Design review: a helical minibinder against a Pseudomonas histidine kinase

The binder covers a patch of a Pseudomonas histidine kinase made up of one helix face, the loop that follows it and part of the next helix. A tryptophan and several leucines give the patch a nonpolar centre, and the rim is mostly acidic.

Target sequence: MLNDTQWSCALPDFLVDAQAMLNKLQECLNHLELICNDQDAADCLVSTLESLSQRAQGLALNEVAAFCQQLQQLLGVARPRNRLAGPTLKALNECLTLLAWQLELIDPRTGQLSLDSDEQAALVHALAVSIDPEQGPAPHLPTHTAQQTGRQVI

Starting binder, 64 residues: MDILKRLRKDLIKFARHAREEVREIEEEGDDEEKREAQELFKEIAKRARKIYRILKKIYDELYQ

Modelled complex:
């Protein structure tokens, strides 16, 4: 990437807009805490994460974009299962709080993240577990539970 | 009123000041010194985040 005055100007503008998007994500989450599985609030969460991801990707903030994409994917699993409630919202809130810290500590000259990925991976895992309470356990065999009839997955 | 929000802002400000000191070290360092300074800042940021998490947990337990 060029040593770009253009990137230096665009990144600060993005960081301002990202704060507004983070506030909107928090508002959507607050609504879901009052009315679980509210489809309008869930649409708002997903569309806001998508916008944040696309804007981050356009500035080569690939780790931020990937984090947002992970959250979008997990929301895509949770929504049809009506799991936007209780523990899942708490786990999502922890992820969104970390995202806010990452964006606030980004180096505004270079776009480098300052927090490593260890906490992110743990929080994403906790969110995934909250959506599917069987938590990866042991694949010791749920294997052919669907043997009963039609769904055969391993 | 919002003591947790103020705590977060103060910890982020502290970490940002540390980044400026890392940047000053990098101005005259070789590649290894730059890498070490960057790792130091990452550790400082991680600790600021951890301090916030611990204090937020205590606050939530006190006011539940």
């Amino acid at each position: 990437m060029l040593n770009d005055t253009q990137w230096s100007c665009a990144l600060p503008d993005f960081l301002v807009d990202a704060q507004a998007m983070l506030n909107k994500l928090q508002e959507c989450l607050n609504h879901l805490e009052l009315i679980c599985n509210d489809q309008d609030a869930a649409d708002c969460l997903v569309s806001t994460l998508e916008s944040l991801s696309q804007r981050a990707q356009g500035l080569a903030l690939n780790e931020v974009a990937a984090f947002c994409q992970q959250l979008q994917q997990l929301l895509g699993v949770a929504r049809p299962r009506n799991r936007l409630a209780g523990p899942t919202l708490k786990a999502l809130n922890e992820c969104l709080t970390l995202l806010a810290w990452q964006l606030e500590l980004i180096d505004p000259r270079t776009g480098q993240l300052s927090l490593d990925s260890d906490e992110q991976a743990a929080l994403v895992h906790a969110l995934a577990v909250s959506i599917d309470p069987e938590q990866g356990p042991a694949p010791h065999l749920p294997t052919h539970t669907a043997q009963q009839t039609g769904r055969q997955v391993i | 009123m919002d003591i947790l929000k103020r705590l977060r802002k103060d910890l982020i400000k502290f970490a940002r000041h540390a980044r400026e000191e890392v940047r000053e070290i990098e101005e005259e360092g070789d590649d290894e010194e730059k890498r070490e300074a960057q790792e130091l800042f990452k550790e400082i940021a991680k600790r600021a985040r951890k301090i916030y998490r611990i204090l937020k947990k205590i606050y939530d337990e006190l006011y539940q």

The starting binder lays two helices across this surface. Helix 1 runs from target W101 past E104 and L105 to the loop residues D107 and R109. Helix 2 also meets target W101, along with L98, S114 and E119. All structures and changes in binding described here are computed predictions, not laboratory measurements. Each variant is made from, and compared with, the best design so far, called the incumbent; mutations always refer to the binder.

1. R8Q/R49Y. Binder R8 lies against target W101 and forms a salt bridge with E104, while binder R49 lies across L98 and W101 and pairs with E119. Predicted binding is stronger, and the variant becomes the incumbent. Q8 keeps the W101 contact, and Y49 sits against target L98, W101 and L115. Binder A15 and Y52 gain contacts with target L105 and T97, respectively. The gain comes despite lost salt bridges at both mutated positions and at binder R23 and R53, which suggests that covering the nonpolar centre is worth more than those charge pairs. Neither mutation can be credited alone.

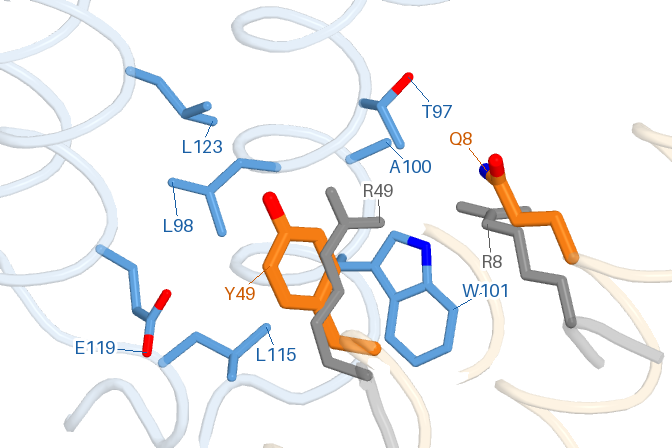
R49Y and R8Q near target L98, W101 and L115, with old side chains in gray, new ones in orange and target residues in blue. Throughout, dashed lines are the polar contacts of just the one model drawn; the description keeps to bonds found in a majority of the models.

2. R23E/R53N. In the incumbent, binder R23 only grazes target R109, and binder R53 is just within reach of E94 and L123. Predicted binding is about the same, so the incumbent stays. E23 remains at the fringe of R109 without forming a salt bridge, and N53 has no lasting contact. Both arginines were probably contributing little.

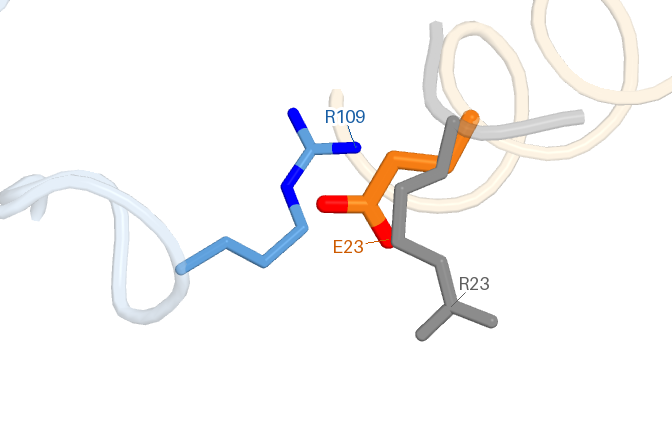
R23E beside target R109.

3. R16L/R23Y/Y49F. Binder R16 makes a salt bridge and a backbone hydrogen bond with target E104, R23 grazes target R109, and Y49 rests on L98, W101 and L115. The result is stronger predicted binding, and all three mutations pass into the new incumbent. L16 meets target L105, while Y23 lies along D107 and R109 and hydrogen-bonds to D107. F49 keeps the tyrosine's partners and adds target T97, and binder Q8 gains a hydrogen bond to W101. A better nonpolar fit and a firmer hold on the loop may both contribute.

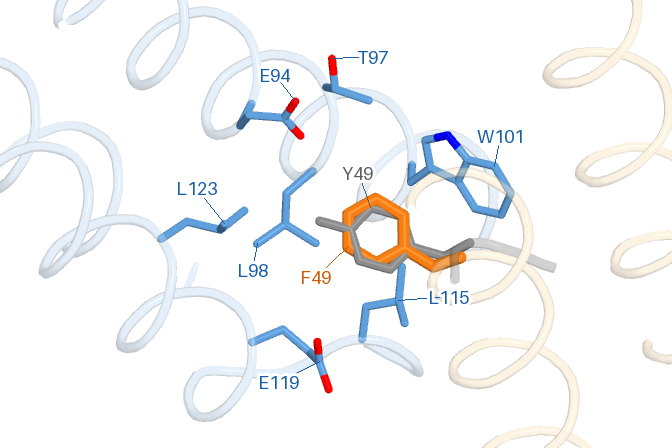
Y49F among target T97, L98, W101 and L115.

4. A15L/F49R/K56A. Binder A15 touches target L105, F49 covers T97, L98, W101 and L115, and K56 pairs with target E94. Predicted binding is far weaker. L15 still reaches L105, but binder L16 no longer does, and A56 has no partner. R49 and binder R53 form salt bridges with target E119, while position 49 loses T97 and L115 and the hydrogen bonds from binder Q8 and R19 disappear. Returning a charge to the nonpolar centre is a plausible cause, though the other mutations may share the blame.

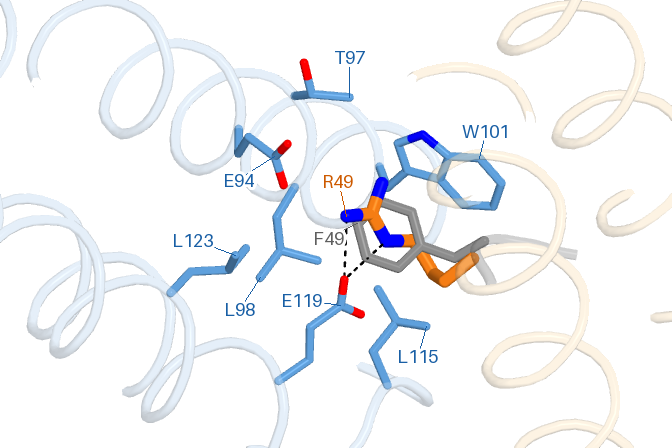
F49R with target L98, W101, L115 and E119.

5. F49R/D60E. Binder F49 occupies the nonpolar centre, whereas D60 has no consistent contact with the target. The pair makes predicted binding much weaker. R49 again pairs with target E119 and gives up T97 and L115, and E60 brings its negative charge close to target E94. That repulsion could add to the cost of losing the ring.

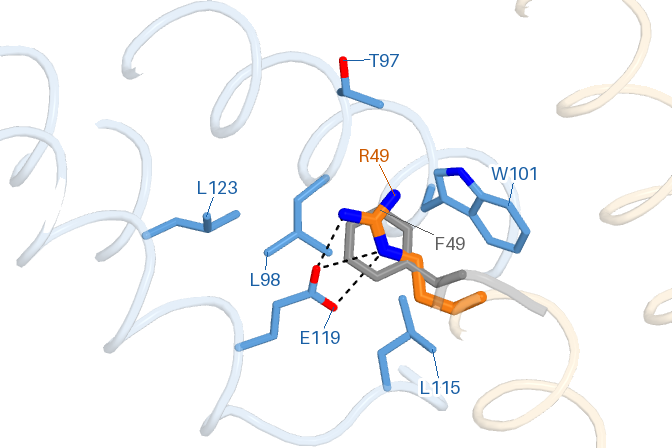
F49R beside target L98, W101 and E119.

6. M1S/E24R/F49R. Binder M1 and E24 make no lasting target contact; F49 lies against target W101 and its neighbours. Predicted binding is again far weaker. S1 and R24 stay out of the interface, and R49 turns to target E119. The binder also loses the Q8 hydrogen bond and the contacts of A15 with L105 and K46 with L115. As the only mutation at the interface, F49R is the likely cause.

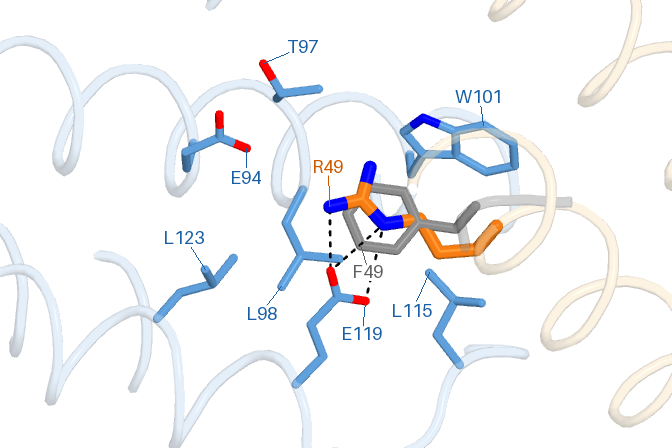
F49R amid target T97, L98, W101 and E119.

7. R19F/E26Y/K46F. Binder R19 hydrogen-bonds to the backbone of target I106, E26 pairs with target R109, and K46 leans on target L115. This variant has much weaker predicted binding. F19 and F46 only skim the target, Y26 finds no steady partner, and binder Y23 loses its hydrogen bond to D107. Phenylalanine cannot donate a hydrogen bond and tyrosine lacks glutamate's charge, so the loss probably reflects, at least in part, a looser hold on the loop.

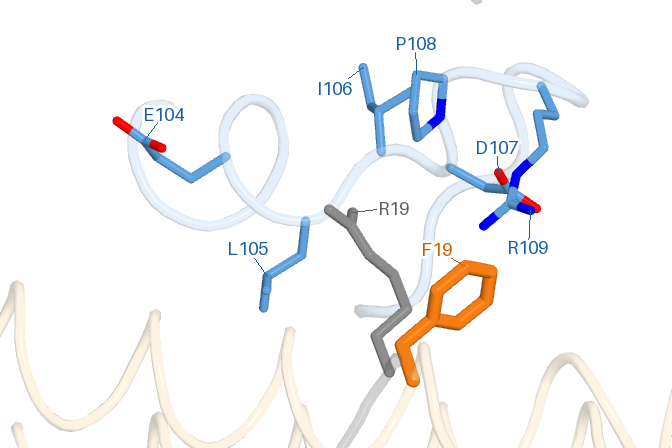
R19F near target I106, D107 and R109.

8. F41Y/F49R. Binder F41 rests against target S114, and F49 against the nonpolar centre. Predicted binding comes out far weaker. Y41 only brushes target L105 and S114. R49 keeps L98, W101 and L115 this time and pairs with E119, and binder R53 swaps target E94 for E119. Reaching much the same residues is apparently not enough: a flexible, charged side chain seems a poor substitute for a flat nonpolar face.

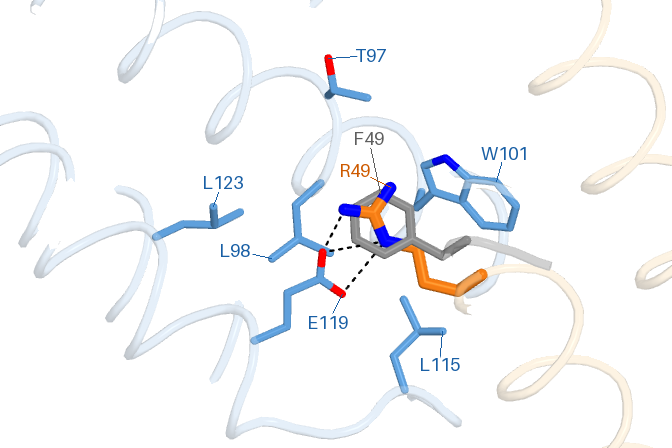
F49R against target L98, W101, L115 and E119.

9. A15L/F49R. Binder A15 meets target L105, and F49 spans T97, L98, W101 and L115. Much weaker predicted binding follows. R49 pairs with target E119, and L15 touches L105 while binder L16 loses it, as in variant 4. The larger residue may displace its neighbour, but its cost cannot be separated from that of F49R. The large drop evidently does not require K56A.

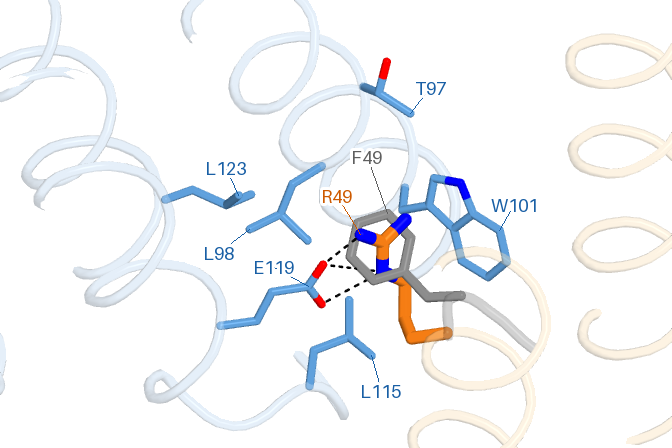
F49R surrounded by target T97, L98, W101 and L115.

10. F49R/K56A. Binder F49 covers the centre, and K56 forms a salt bridge with target E94 at the rim. Predicted binding is far weaker than the incumbent's. A56 loses that bridge, while new ones join binder R49 and R53 to target E119 and binder D60 to target K90. Added charge pairs again appear unable to make up for the phenyl ring.

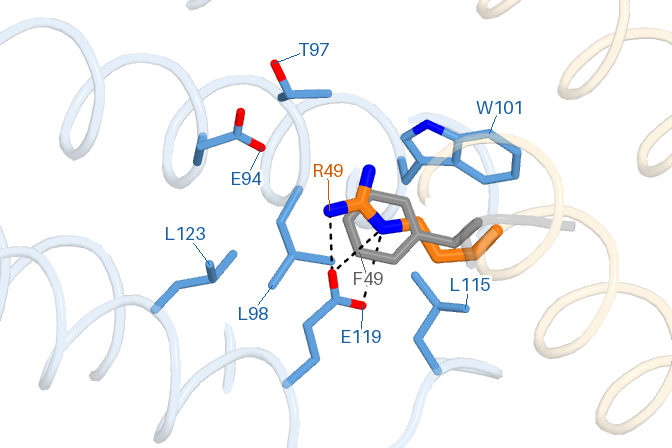
F49R with target E94, L98, W101 and E119.

11. F41Y/D60E. Binder F41 touches target S114, and D60 has no regular partner. Predicted binding is essentially unchanged, and the incumbent is kept. Y41 retains S114 and adds a hydrogen bond to the backbone of target L105, with no evident benefit, while E60 stays out of contact. Since these mutations are tolerated together, F49R is the likely source of the losses in variants 5 and 8.

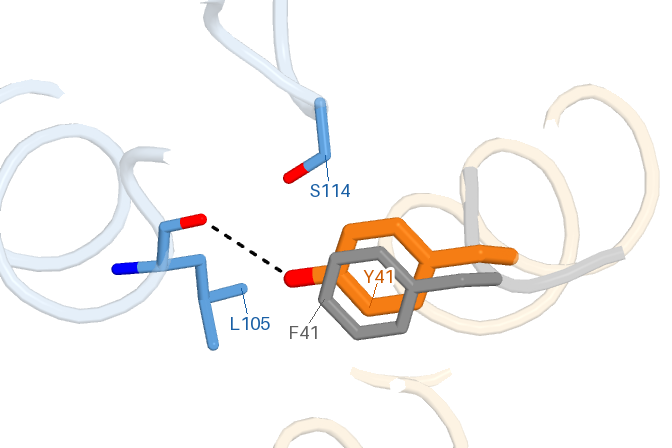
F41Y beside target L105 and S114.

12. R19I/Y23M. Binder R19 hydrogen-bonds to the backbone of target I106, and Y23 bonds to D107 while lying against R109. With both replaced, predicted binding is much weaker. I19 and M23 make only glancing contacts, and the salt bridge from binder E26 to target R109 is lost too. Neither new side chain can donate a hydrogen bond, which supports the idea that this loop needs polar partners.

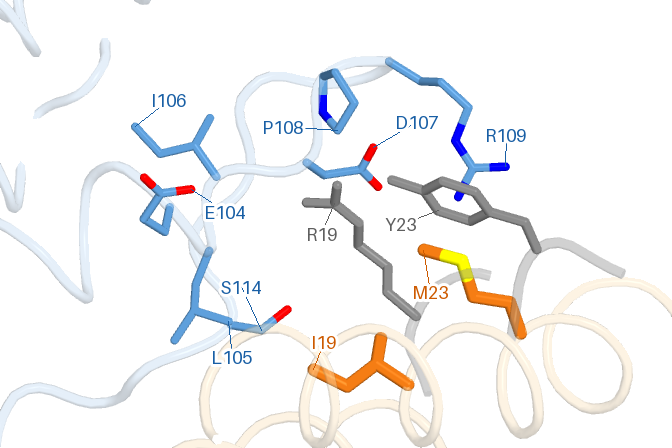
R19I and Y23M along target I106, D107, P108 and R109.

13. A15W/F49H. Binder A15 sits against target L105, and F49 against T97, L98, W101 and L115. Predicted binding is far weaker, and the binder adopts a different pose. W15 lands on target A100 and W101, while H49 keeps W101 and L115, hydrogen-bonds to E119 and leaves T97 and L98. Tryptophan may be too large for the alanine's space, and histidine too polar for the centre.

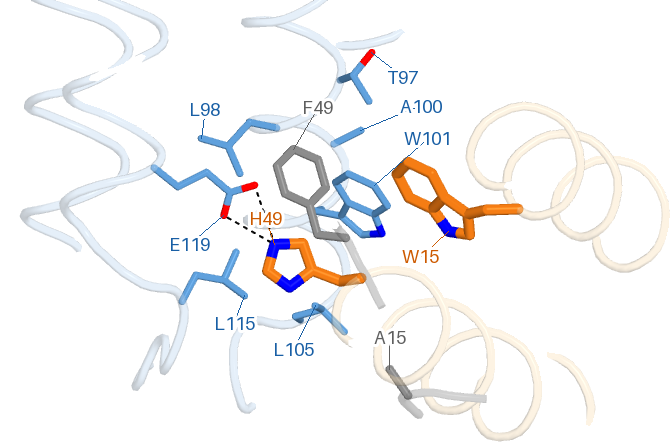
F49H and A15W with target A100, W101, L105, L115 and E119.

14. L11R/A48V. Binder L11 and A48 both lie against target W101. Here predicted binding is weaker. R11 and V48 still touch W101, and binder K46 trades its contact with target L115 for a salt bridge to D116. The contacts do not clearly explain the loss, though added charge or bulk beside the tryptophan may fit less well.

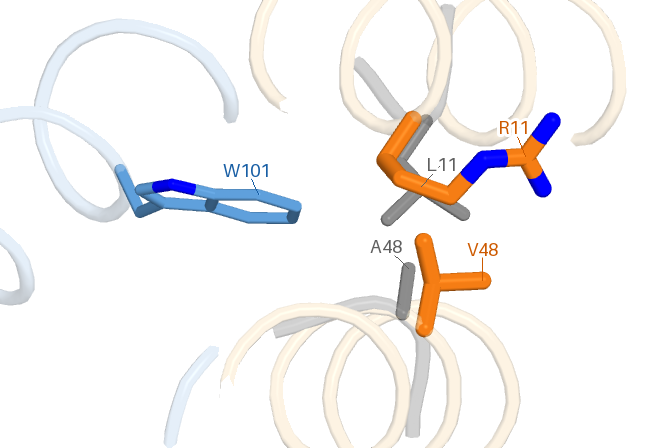
L11R and A48V around target W101, with the old binder laid onto the new pose.

15. R19F/F49I. Binder R19 holds the backbone of target I106, and F49 covers the nonpolar centre. Predicted binding becomes far weaker. The binder cannot be placed reliably on the target, so there are no new contacts to interpret. Losing a hydrogen bond and an aromatic face together could explain this, but isoleucine at position 49 cannot be judged separately.

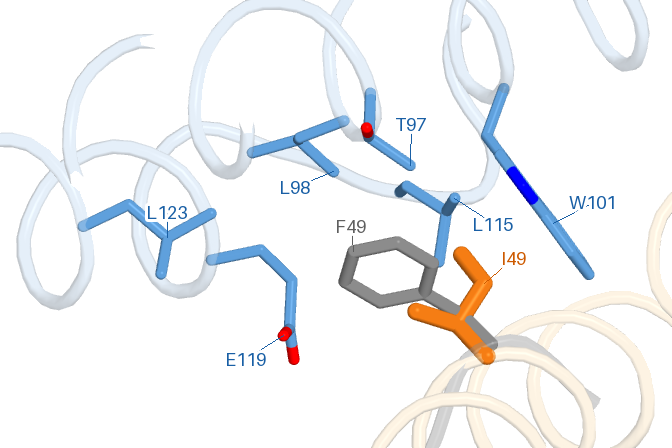
F49I near target L98, W101 and L115, with the variant laid onto the earlier design's pose.

16. Y23H/A45M. Binder Y23 engages target D107 and R109, while A45 lies just within reach of W101, L105, S114 and L115. The combination gives much weaker predicted binding. M45 settles against target L105 and S114, but H23 loses the loop, and binder A15 and K46 lose L105 and L115. Histidine may be too short to replace tyrosine, or methionine may wedge the surfaces apart.

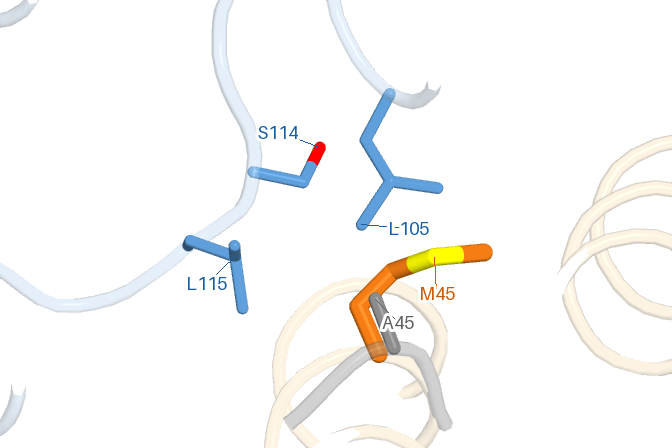
A45M among target L105, S114 and L115.

17. R19L/E26K/K56A. Binder R19 bonds to the backbone of target I106, and E26 and K56 pair with target R109 and E94, respectively. Predicted binding is weaker by a wide margin. L19 and A56 make no lasting contact, and K26 finds a new partner in target D107. That salt bridge apparently cannot offset the polar contacts removed, although the individual costs are unknown.

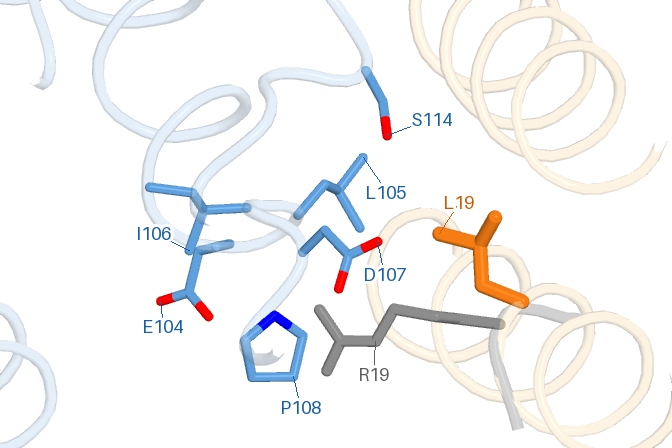
R19L near target L105, I106 and D107.

18. Q8L/K56L. Binder Q8 rests on target W101 and hydrogen-bonds to it, and K56 pairs with target E94. The two leucines leave predicted binding far weaker. L8 has no steady contact, and L56 only grazes target T97. Nonpolar side chains at these edge positions seem to sacrifice polar interactions without burying useful surface in return.

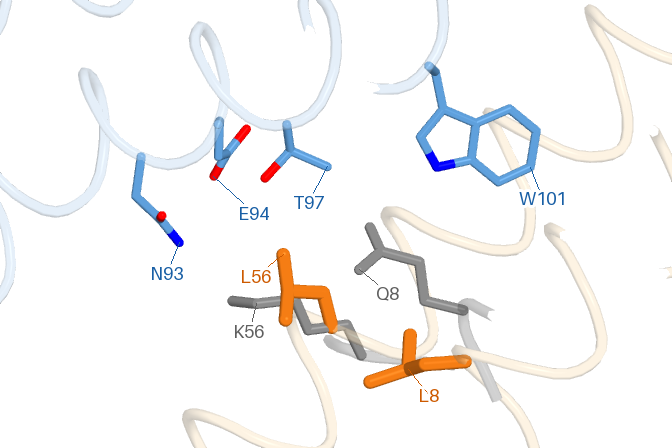
Q8L and K56L with target E94, T97 and W101.

The best design overall is variant 3, which carries R8Q/R16L/R23Y/R49F relative to the start. Its predicted binding is far stronger than the starting binder's, and its interface is modelled with confidence.

Final sequence: MDILKRLQKDLIKFALHAREEVYEIEEEGDDEEKREAQELFKEIAKRAFKIYRILKKIYDELYQ

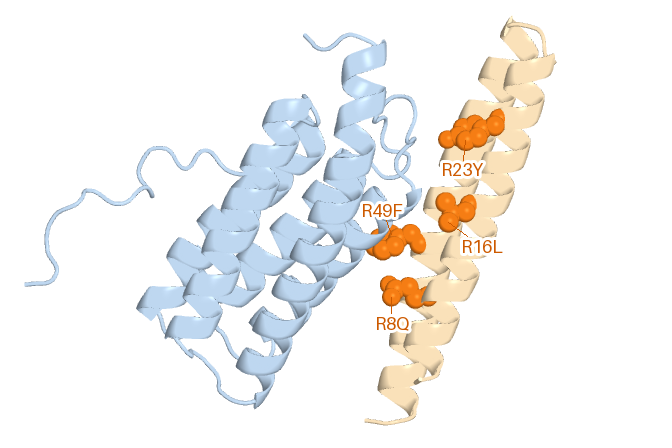
The whole final complex, with the target in pale blue, the binder in pale orange and side chains that differ from the start as orange spheres.

The predictions favor a binder that covers target W101 and the nearby leucines with uncharged, closely fitting side chains. The clearest preference is for a largely nonpolar aromatic ring at binder position 49, with phenylalanine in the best design and tyrosine in its predecessor. Binder L11, I12, A48 and Y52 complete the surround of W101, and A15 and L16 cover target L105.

At the edges, the predictions favor specific polar partners: binder Q8 for target W101, R19 for the I106 backbone, Y23 for D107 and E26 for R109. Binder R53 and K56 supply positive charge opposite target E94. These assignments are less certain, because no position was mutated alone. Binder positions 41 and 60 tolerate the conservative pair F41Y/D60E.

The main thing to avoid is arginine at position 49, even though it makes a salt bridge with target E119. Predicted binding is also weaker in variants that put nonpolar residues at positions 8, 19 or 56, replace Y23 with methionine or histidine, introduce charge at 11, or enlarge the alanines at 15, 45 or 48.